# A minibinder against Speedy/RINGO cell cycle regulator family member C

Target sequence: KKEEEEEEEEEEEEEEEEGEKEKEKEKEKEKKKKKKKKKKKKKKKKKKVTPEHLELRALLRLLEHSCLQEFLARDPCFQISDKYLLAMVLVYFRRANLKLSEYTCSNLFLALYLANDMEEDLEEAKCMIFPWALGEGWHSQVADFLRQRDKLWARMGFRALVSRRGCEKVMAMEPSQWAWTREQCPHH

Starting binder sequence: MTKEEIIEELRELIYESKFLIRKYETDIYERIAEGLGNSPIVIKNKKEIKALREIIVKLKEAIKLLE

Predicted starting complex, target first:
Amino acid sequence: KKEEEEEEEEEEEEEEEEGEKEKEKEKEKEKKKKKKKKKKKKKKKKKKVTPEHLELRALLRLLEHSCLQEFLARDPCFQISDKYLLAMVLVYFRRANLKLSEYTCSNLFLALYLANDMEEDLEEAKCMIFPWALGEGWHSQVADFLRQRDKLWARMGFRALVSRRGCEKVMAMEPSQWAWTREQCPHH
Amino acid sequence: MTKEEIIEELRELIYESKFLIRKYETDIYERIAEGLGNSPIVIKNKKEIKALREIIVKLKEAIKLLE
């Protein structure tokens, strides 16, 4: 213990002799680091698009696909595809670490079904998803669809709850988007 | 136990109830795919889902009273 303290003191004295020269070197190094950080900050500020914006835009492009637009039009009261449920889909895609290439109609329907599982009390309404997700002969495919939903849920670390604030943070990224005008009918 | 701690426990019970509903749902649709959709176990599992949904409604009401 005393020997360790004496060794530290000797090291400090040797550093003091070199320290005046190193102090000027470190000041220049810190100035260069600050300039690099400022340049990186300016470069980031000039970039309008963050990774989170790319994810949102990928979801919106997916939703604008003709097959999904037809589905979304068939939910006129926005019962199973309102703005909160669509925001939850993006949160699920992020929690599952989906690559942008995995932003597909199939994964959207799985995530939307799971979002309806978590937020809606009516079991029958979400079953509207099956014909659109699975096509003709969908009855025989529902078991596999539900197994794939379970895989998505597991991939998310079983974190399917999304707060209202979490959904609103998604919407606030681009608040003028058409998806956020989809408000559920006020009456049930 | 604080009000906030009670609310969090109720939310966890809601989530566990939804997890059980999903498990029953998957089992039901597997049996439907096998042509067994009218079996007694499918009927029983549908009743279990209904009971769990009623429990969730009551848990949500309890949370509202505490907020």

The target is Speedy/RINGO cell cycle regulator family member C from Boreoeutheria, possibly a single domain of it. The site is mostly helical and mixes hydrophobic residues (M118, F130, L146, W153) with charged ones (D117, D121, E123, K126, R147, R149, D150). The 67-residue binder meets it mainly through helix 1, with support from helix 2. All residues numbered above 100 belong to the target, and all others named here belong to the binder.

Every structure and binding outcome here is predicted, not measured. Each design builds on the current lead, initially the starting binder.

## The helix 2 edge and the helix 1 face

Following K60R, the complex shows impaired predicted binding. Binder K60 forms a salt bridge with target D121, while the arginine variant cannot be placed reliably. Since the charge is preserved, the shape of the side chain may matter here.

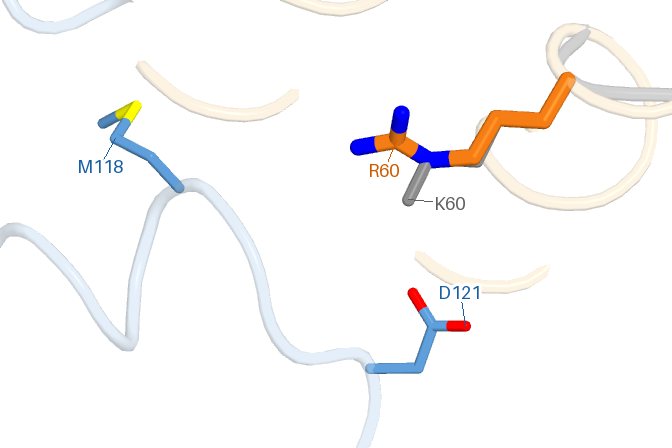
K60R laid onto the earlier pose near target M118 and D121, with the old side chain gray, the new one orange and target residues blue. Dashes in these pictures mark polar contacts in a single prediction; the discussion ignores those that don't recur across predictions.

The Y15L/Y29R/A33S variant is dropped, as it is predicted to bind far worse. In the current lead, Y15 rests against target M118, W153 and L161 and hydrogen-bonds to W153 and the F158 backbone. Y29 covers F130, V142, A143 and L146, and A33 grazes A143. The variant has no dependable pose. Losing aromatic packing at both ends of the face is a plausible cause, though the replacements are not separated.

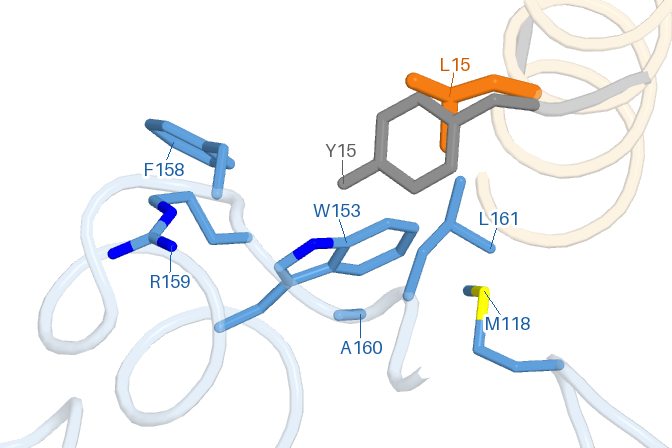
Y15L laid onto the earlier pose among target M118, W153, F158 and L161.

With Y15I/R22T, the modelled hold on the target is essentially unchanged, and the current lead stays. I15 keeps only the L161 contact. T22 still meets R149 and loses W153, but no longer puts a positive charge beside R149. Elsewhere, binder K18 gains a hydrogen bond to the D117 backbone, while E25 loses Y113 and L146. Relief of repulsion may offset the lost contacts.

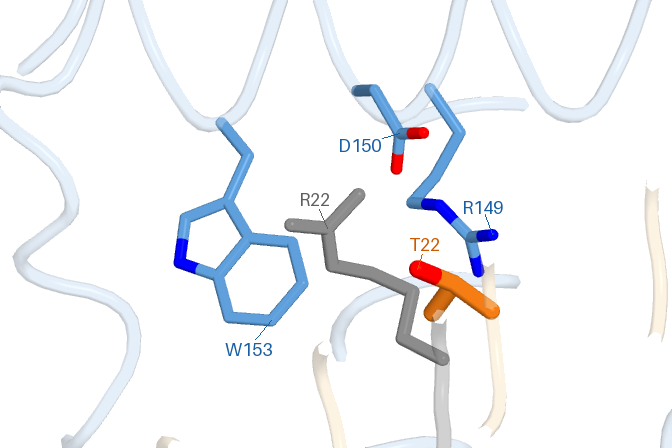
R22T beside target R149, D150 and W153.

## The middle of helix 1

The binder bearing E25M is predicted to engage the target less tightly than the current lead does. Although close to acidic D117 and E123, E25 forms salt bridges with target K126 and R149, hydrogen-bonds to Y113 and lies against L146. Methionine cannot supply that charge pairing, which may be why no reliable pose emerges.

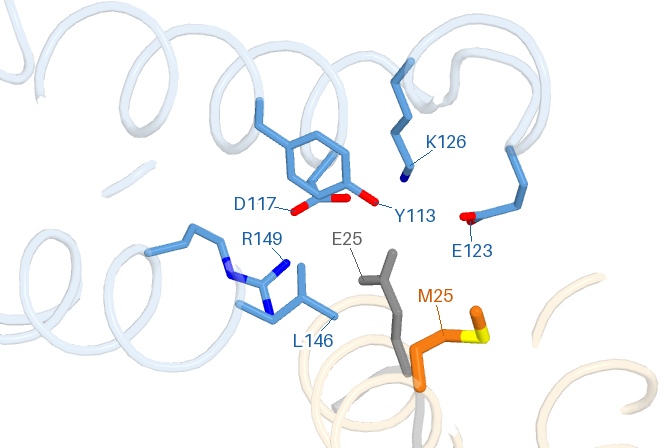
E25M among target Y113, K126, L146 and R149.

Predicted binding after R22K/E25K/I49M is weaker, and the binder's placement is uncertain. K22 retains a positive charge, and I49 has no consistent target contact to lose. The likeliest cause is the charge reversal at position 25, which faces target K126 and R149 in the current lead.

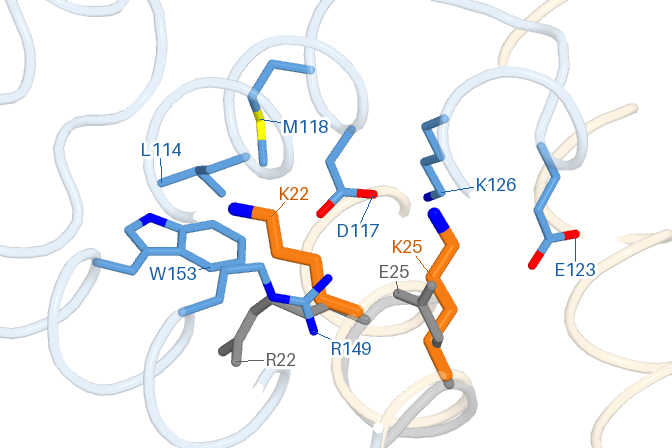
E25K and R22K laid onto the earlier pose near target D117, K126, R149 and W153.

Following R22W, computed binding is about the same, and the replacement is not kept. Arginine contacts target R149 and W153, and tryptophan extends this to L114, D117 and M118. However, the pose shifts and binder Y15 loses its hydrogen bonds to W153 and the F158 backbone. The large ring appears to gain packing at Y15's expense.

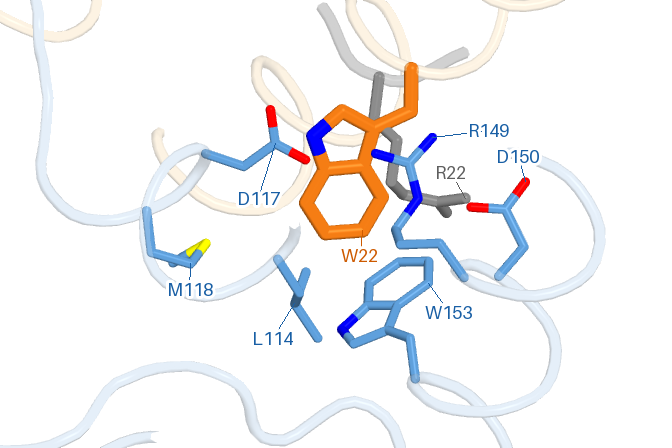
R22W among target L114, D117, M118, R149 and W153.

The R22M/Y29W/N45D variant is a keeper: it is predicted to bind far better and becomes the current lead. M22 fits against target L114, D117, R149 and W153 without arginine's charge repulsion. W29 keeps the tyrosine's contacts and adds W138 and H139. D45 makes no lasting contact, and binder T26 loses its hydrogen bond to D150. Better nonpolar packing probably contributes, but no single replacement can take the credit.

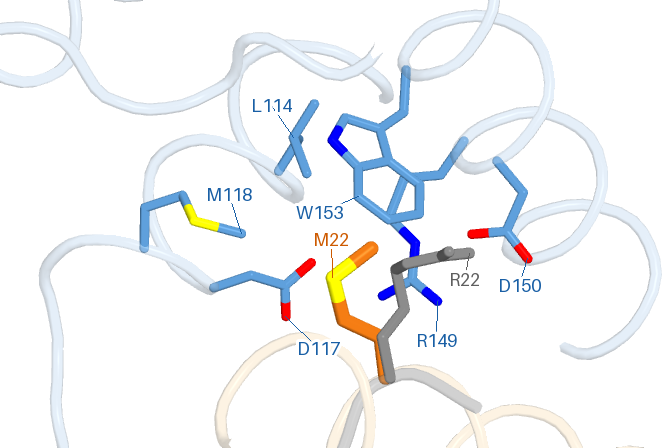
R22M among target L114, D117, M118, R149 and W153.

## The patch around target F130

With W29S, the predicted hold on the target is about the same, and W29 stays. Serine touches only A143, giving up the broad contact with F130 and its neighbors. Binder M22 gains M118 and T26 regains its bond to D150, while E25 loses Y113 and L146. The ring therefore seems dispensable in this background, despite the surface it covers.

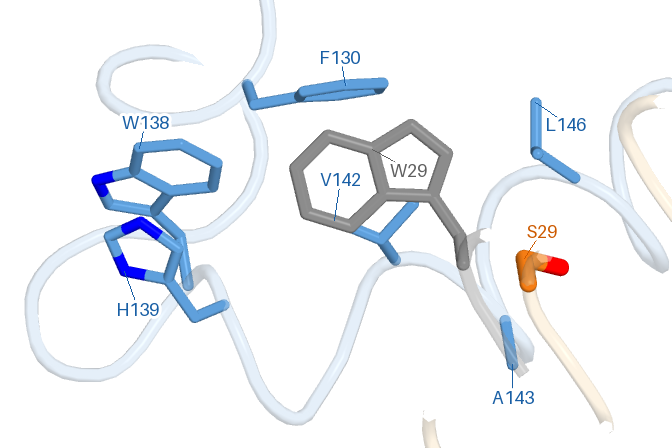
W29S facing target F130, W138, H139, V142, A143 and L146.

The binder bearing E25Y/W29I is expected to engage the target far less tightly than the current lead does. The pose shifts, with Y25 retaining only L146 and I29 meeting V142, A143 and L146. Since serine is tolerated at position 29, the loss of E25's salt bridges is the more likely explanation.

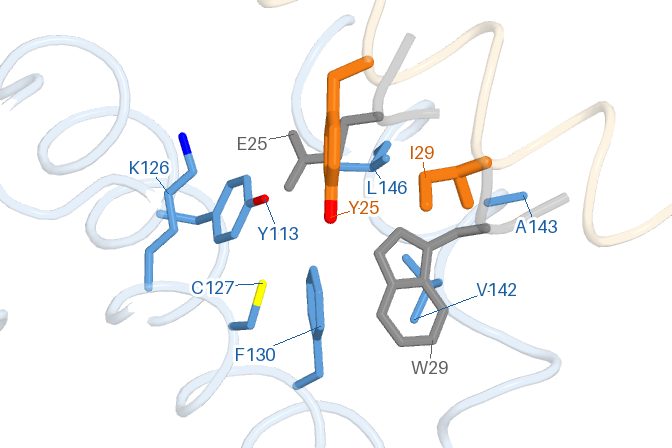
E25Y and W29I near target Y113, K126, F130, V142 and L146.

## Helix 2 and the groove beside target W153

Computed binding after K64A is about the same, so K64 is retained. Neither lysine nor alanine makes a persistent target contact from this helix 2 position, which fits the neutral result.

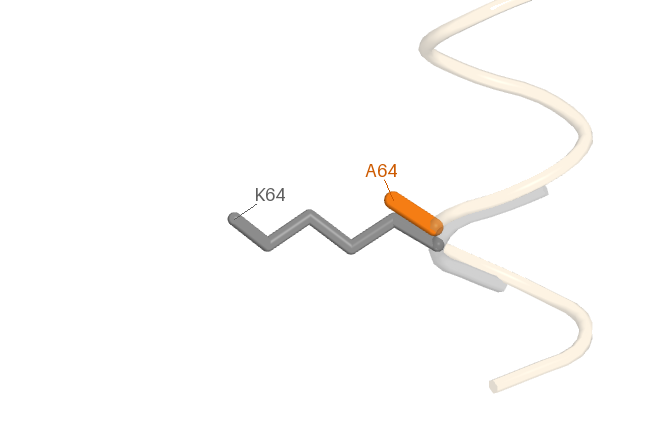
K64A, with no target residue close enough to be drawn.

Following M22T/E30W/R53N, the complex shows greatly impaired predicted binding and has no trustworthy pose. The design removes the methionine lying against target L114 and W153, along with the salt bridges from E30 to R147 and from R53 to E123. Threonine at 22 also appears in an earlier neutral design, so the lost charge pairs may share the blame.

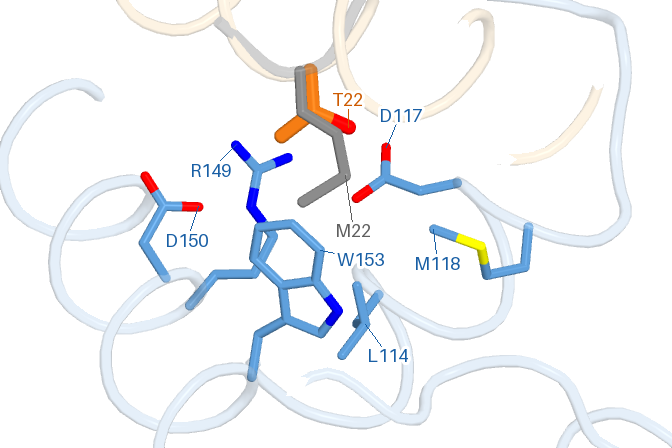
M22T laid onto the earlier pose near target L114, D117, R149 and W153.

The M22R/I49V/K60G variant is dropped, with far worse modelled binding. R22 gains a salt bridge to target D150, but loses L114 and again puts positive charge beside R149. V49 only brushes E123, G60 gives up a marginal contact with D121, and binder E25 loses Y113 and L146. This is consistent with a preference for methionine over arginine at 22, although glycine may also destabilize helix 2.

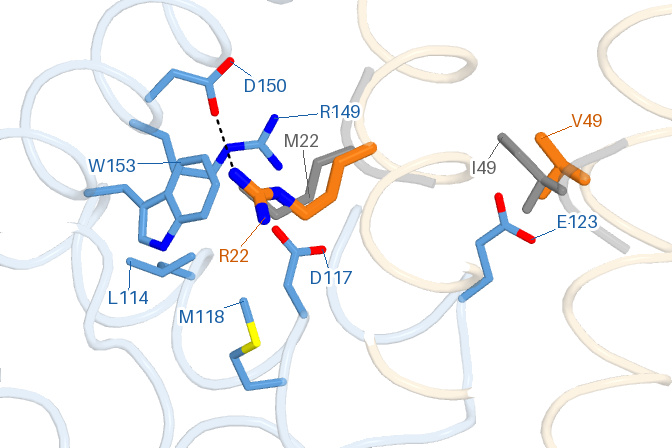
M22R and I49V with target L114, E123, R149, D150 and W153.

## The rim at target D150 and the flanks of helix 1

With T26R, the predicted hold on the target tightens, and this design becomes the current lead. Threonine touches target L146 and hydrogen-bonds to R149. Arginine keeps L146, lies along R147 and forms a salt bridge with D150. The new pairing and packing apparently outweigh both the nearby positive charge of R147 and binder W29's lost contact with W138.

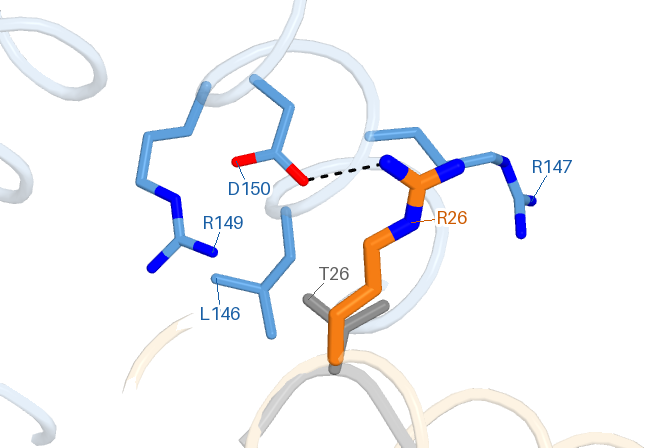
T26R beside target L146, R147, R149 and D150.

The binder bearing I21M/A33H/K60M is predicted to engage the target far less tightly than the current lead does. Position 21 skims E123 before and after, and H33 trades a slight contact with A143 for a hydrogen bond to the S140 backbone. M60 loses the salt bridge to D121. That loss is a reasonable suspect, given the sensitivity to K60R, but it is not isolated here.

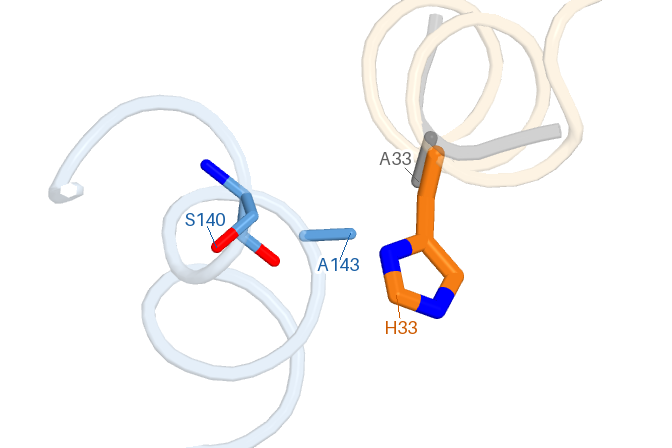
A33H beside target S140 and A143.

Predicted binding after F19V/E61Q is stronger, and both replacements enter the current lead. V19 keeps the phenylalanine's contact with target W153 and releases M118, while position 61 stays off the interface. Binder Y15 recovers contacts seen in the starting design, packing against M118 and hydrogen-bonding to W153 and the F158 backbone. The smaller valine may give Y15 room to settle, though a contribution from Q61 cannot be excluded.

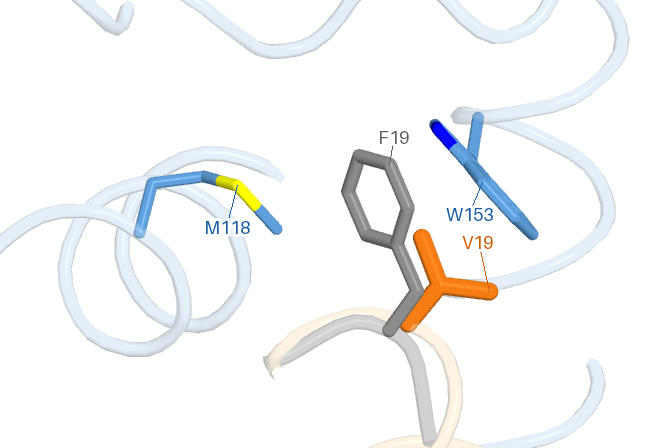
F19V beside target M118 and W153.

Following I21M/E25I/R26Q, the complex shows severely impaired computed binding, and no convincing pose is found. I21 has little contact with target E123 to lose, but E25 pairs with K126 and R149, and R26 pairs with D150. Neutralizing these adjacent binder residues probably removes much of the charge matching at the center of the site.

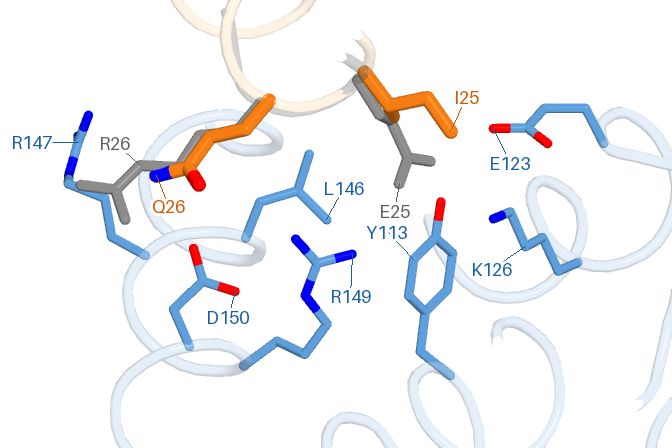
E25I and R26Q laid onto the earlier pose near target Y113, K126, R149 and D150.

The R26K variant brings no clear predicted gain or loss, so R26 stays. Lysine preserves the contacts with target L146 and R147 and the salt bridge to D150. Either long, positively charged side chain seems to serve.

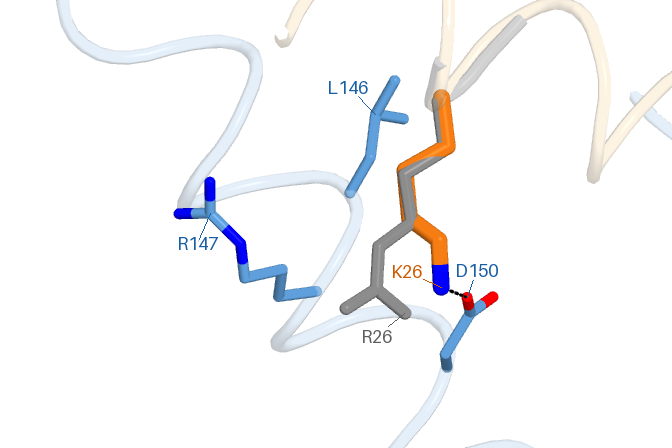
R26K beside target L146, R147 and D150.

## The whole interface

The best design carries F19V/R22M/T26R/Y29W/N45D/E61Q. It is predicted to bind far better than the starting binder, with a confidently modelled interface.

Final binder sequence: MTKEEIIEELRELIYESKVLIMKYERDIWERIAEGLGNSPIVIKDKKEIKALREIIVKLKQAIKLLE

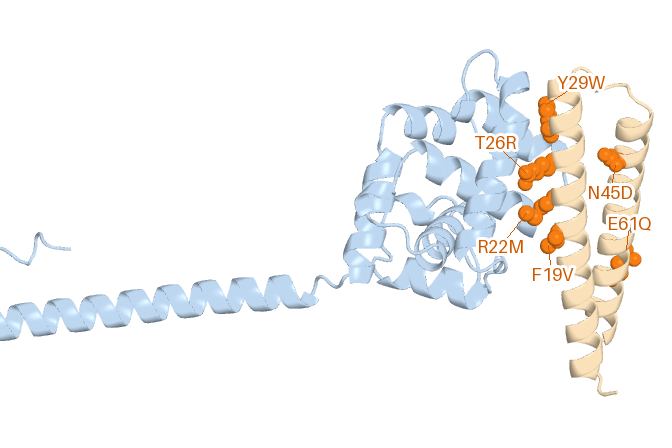
The final complex, with the target pale blue, the binder pale orange and side chains that differ from the start as orange spheres.

The predictions favor a helix 1 that matches the target's charges at its center: glutamate at 25 facing K126 and R149, and arginine or lysine at 26 reaching D150. They also favor a flexible, uncharged methionine at 22 against L114 and W153, and a compact valine at 19 beside a hydrogen-bonding Y15, although these preferences rest on combined replacements. Position 29 covers a hydrophobic patch with tryptophan but tolerates serine.

Around the edge, the models prefer lysine at 60 for target D121, and even arginine is a poorer substitute. The best design also retains K18 against M118, E30 against R147 and R53 against E123, none of them tested alone. The changes to avoid, by these predictions, are neutralizing or reversing the charge at 25, replacing K60, and stripping several aromatic contacts or salt bridges at once.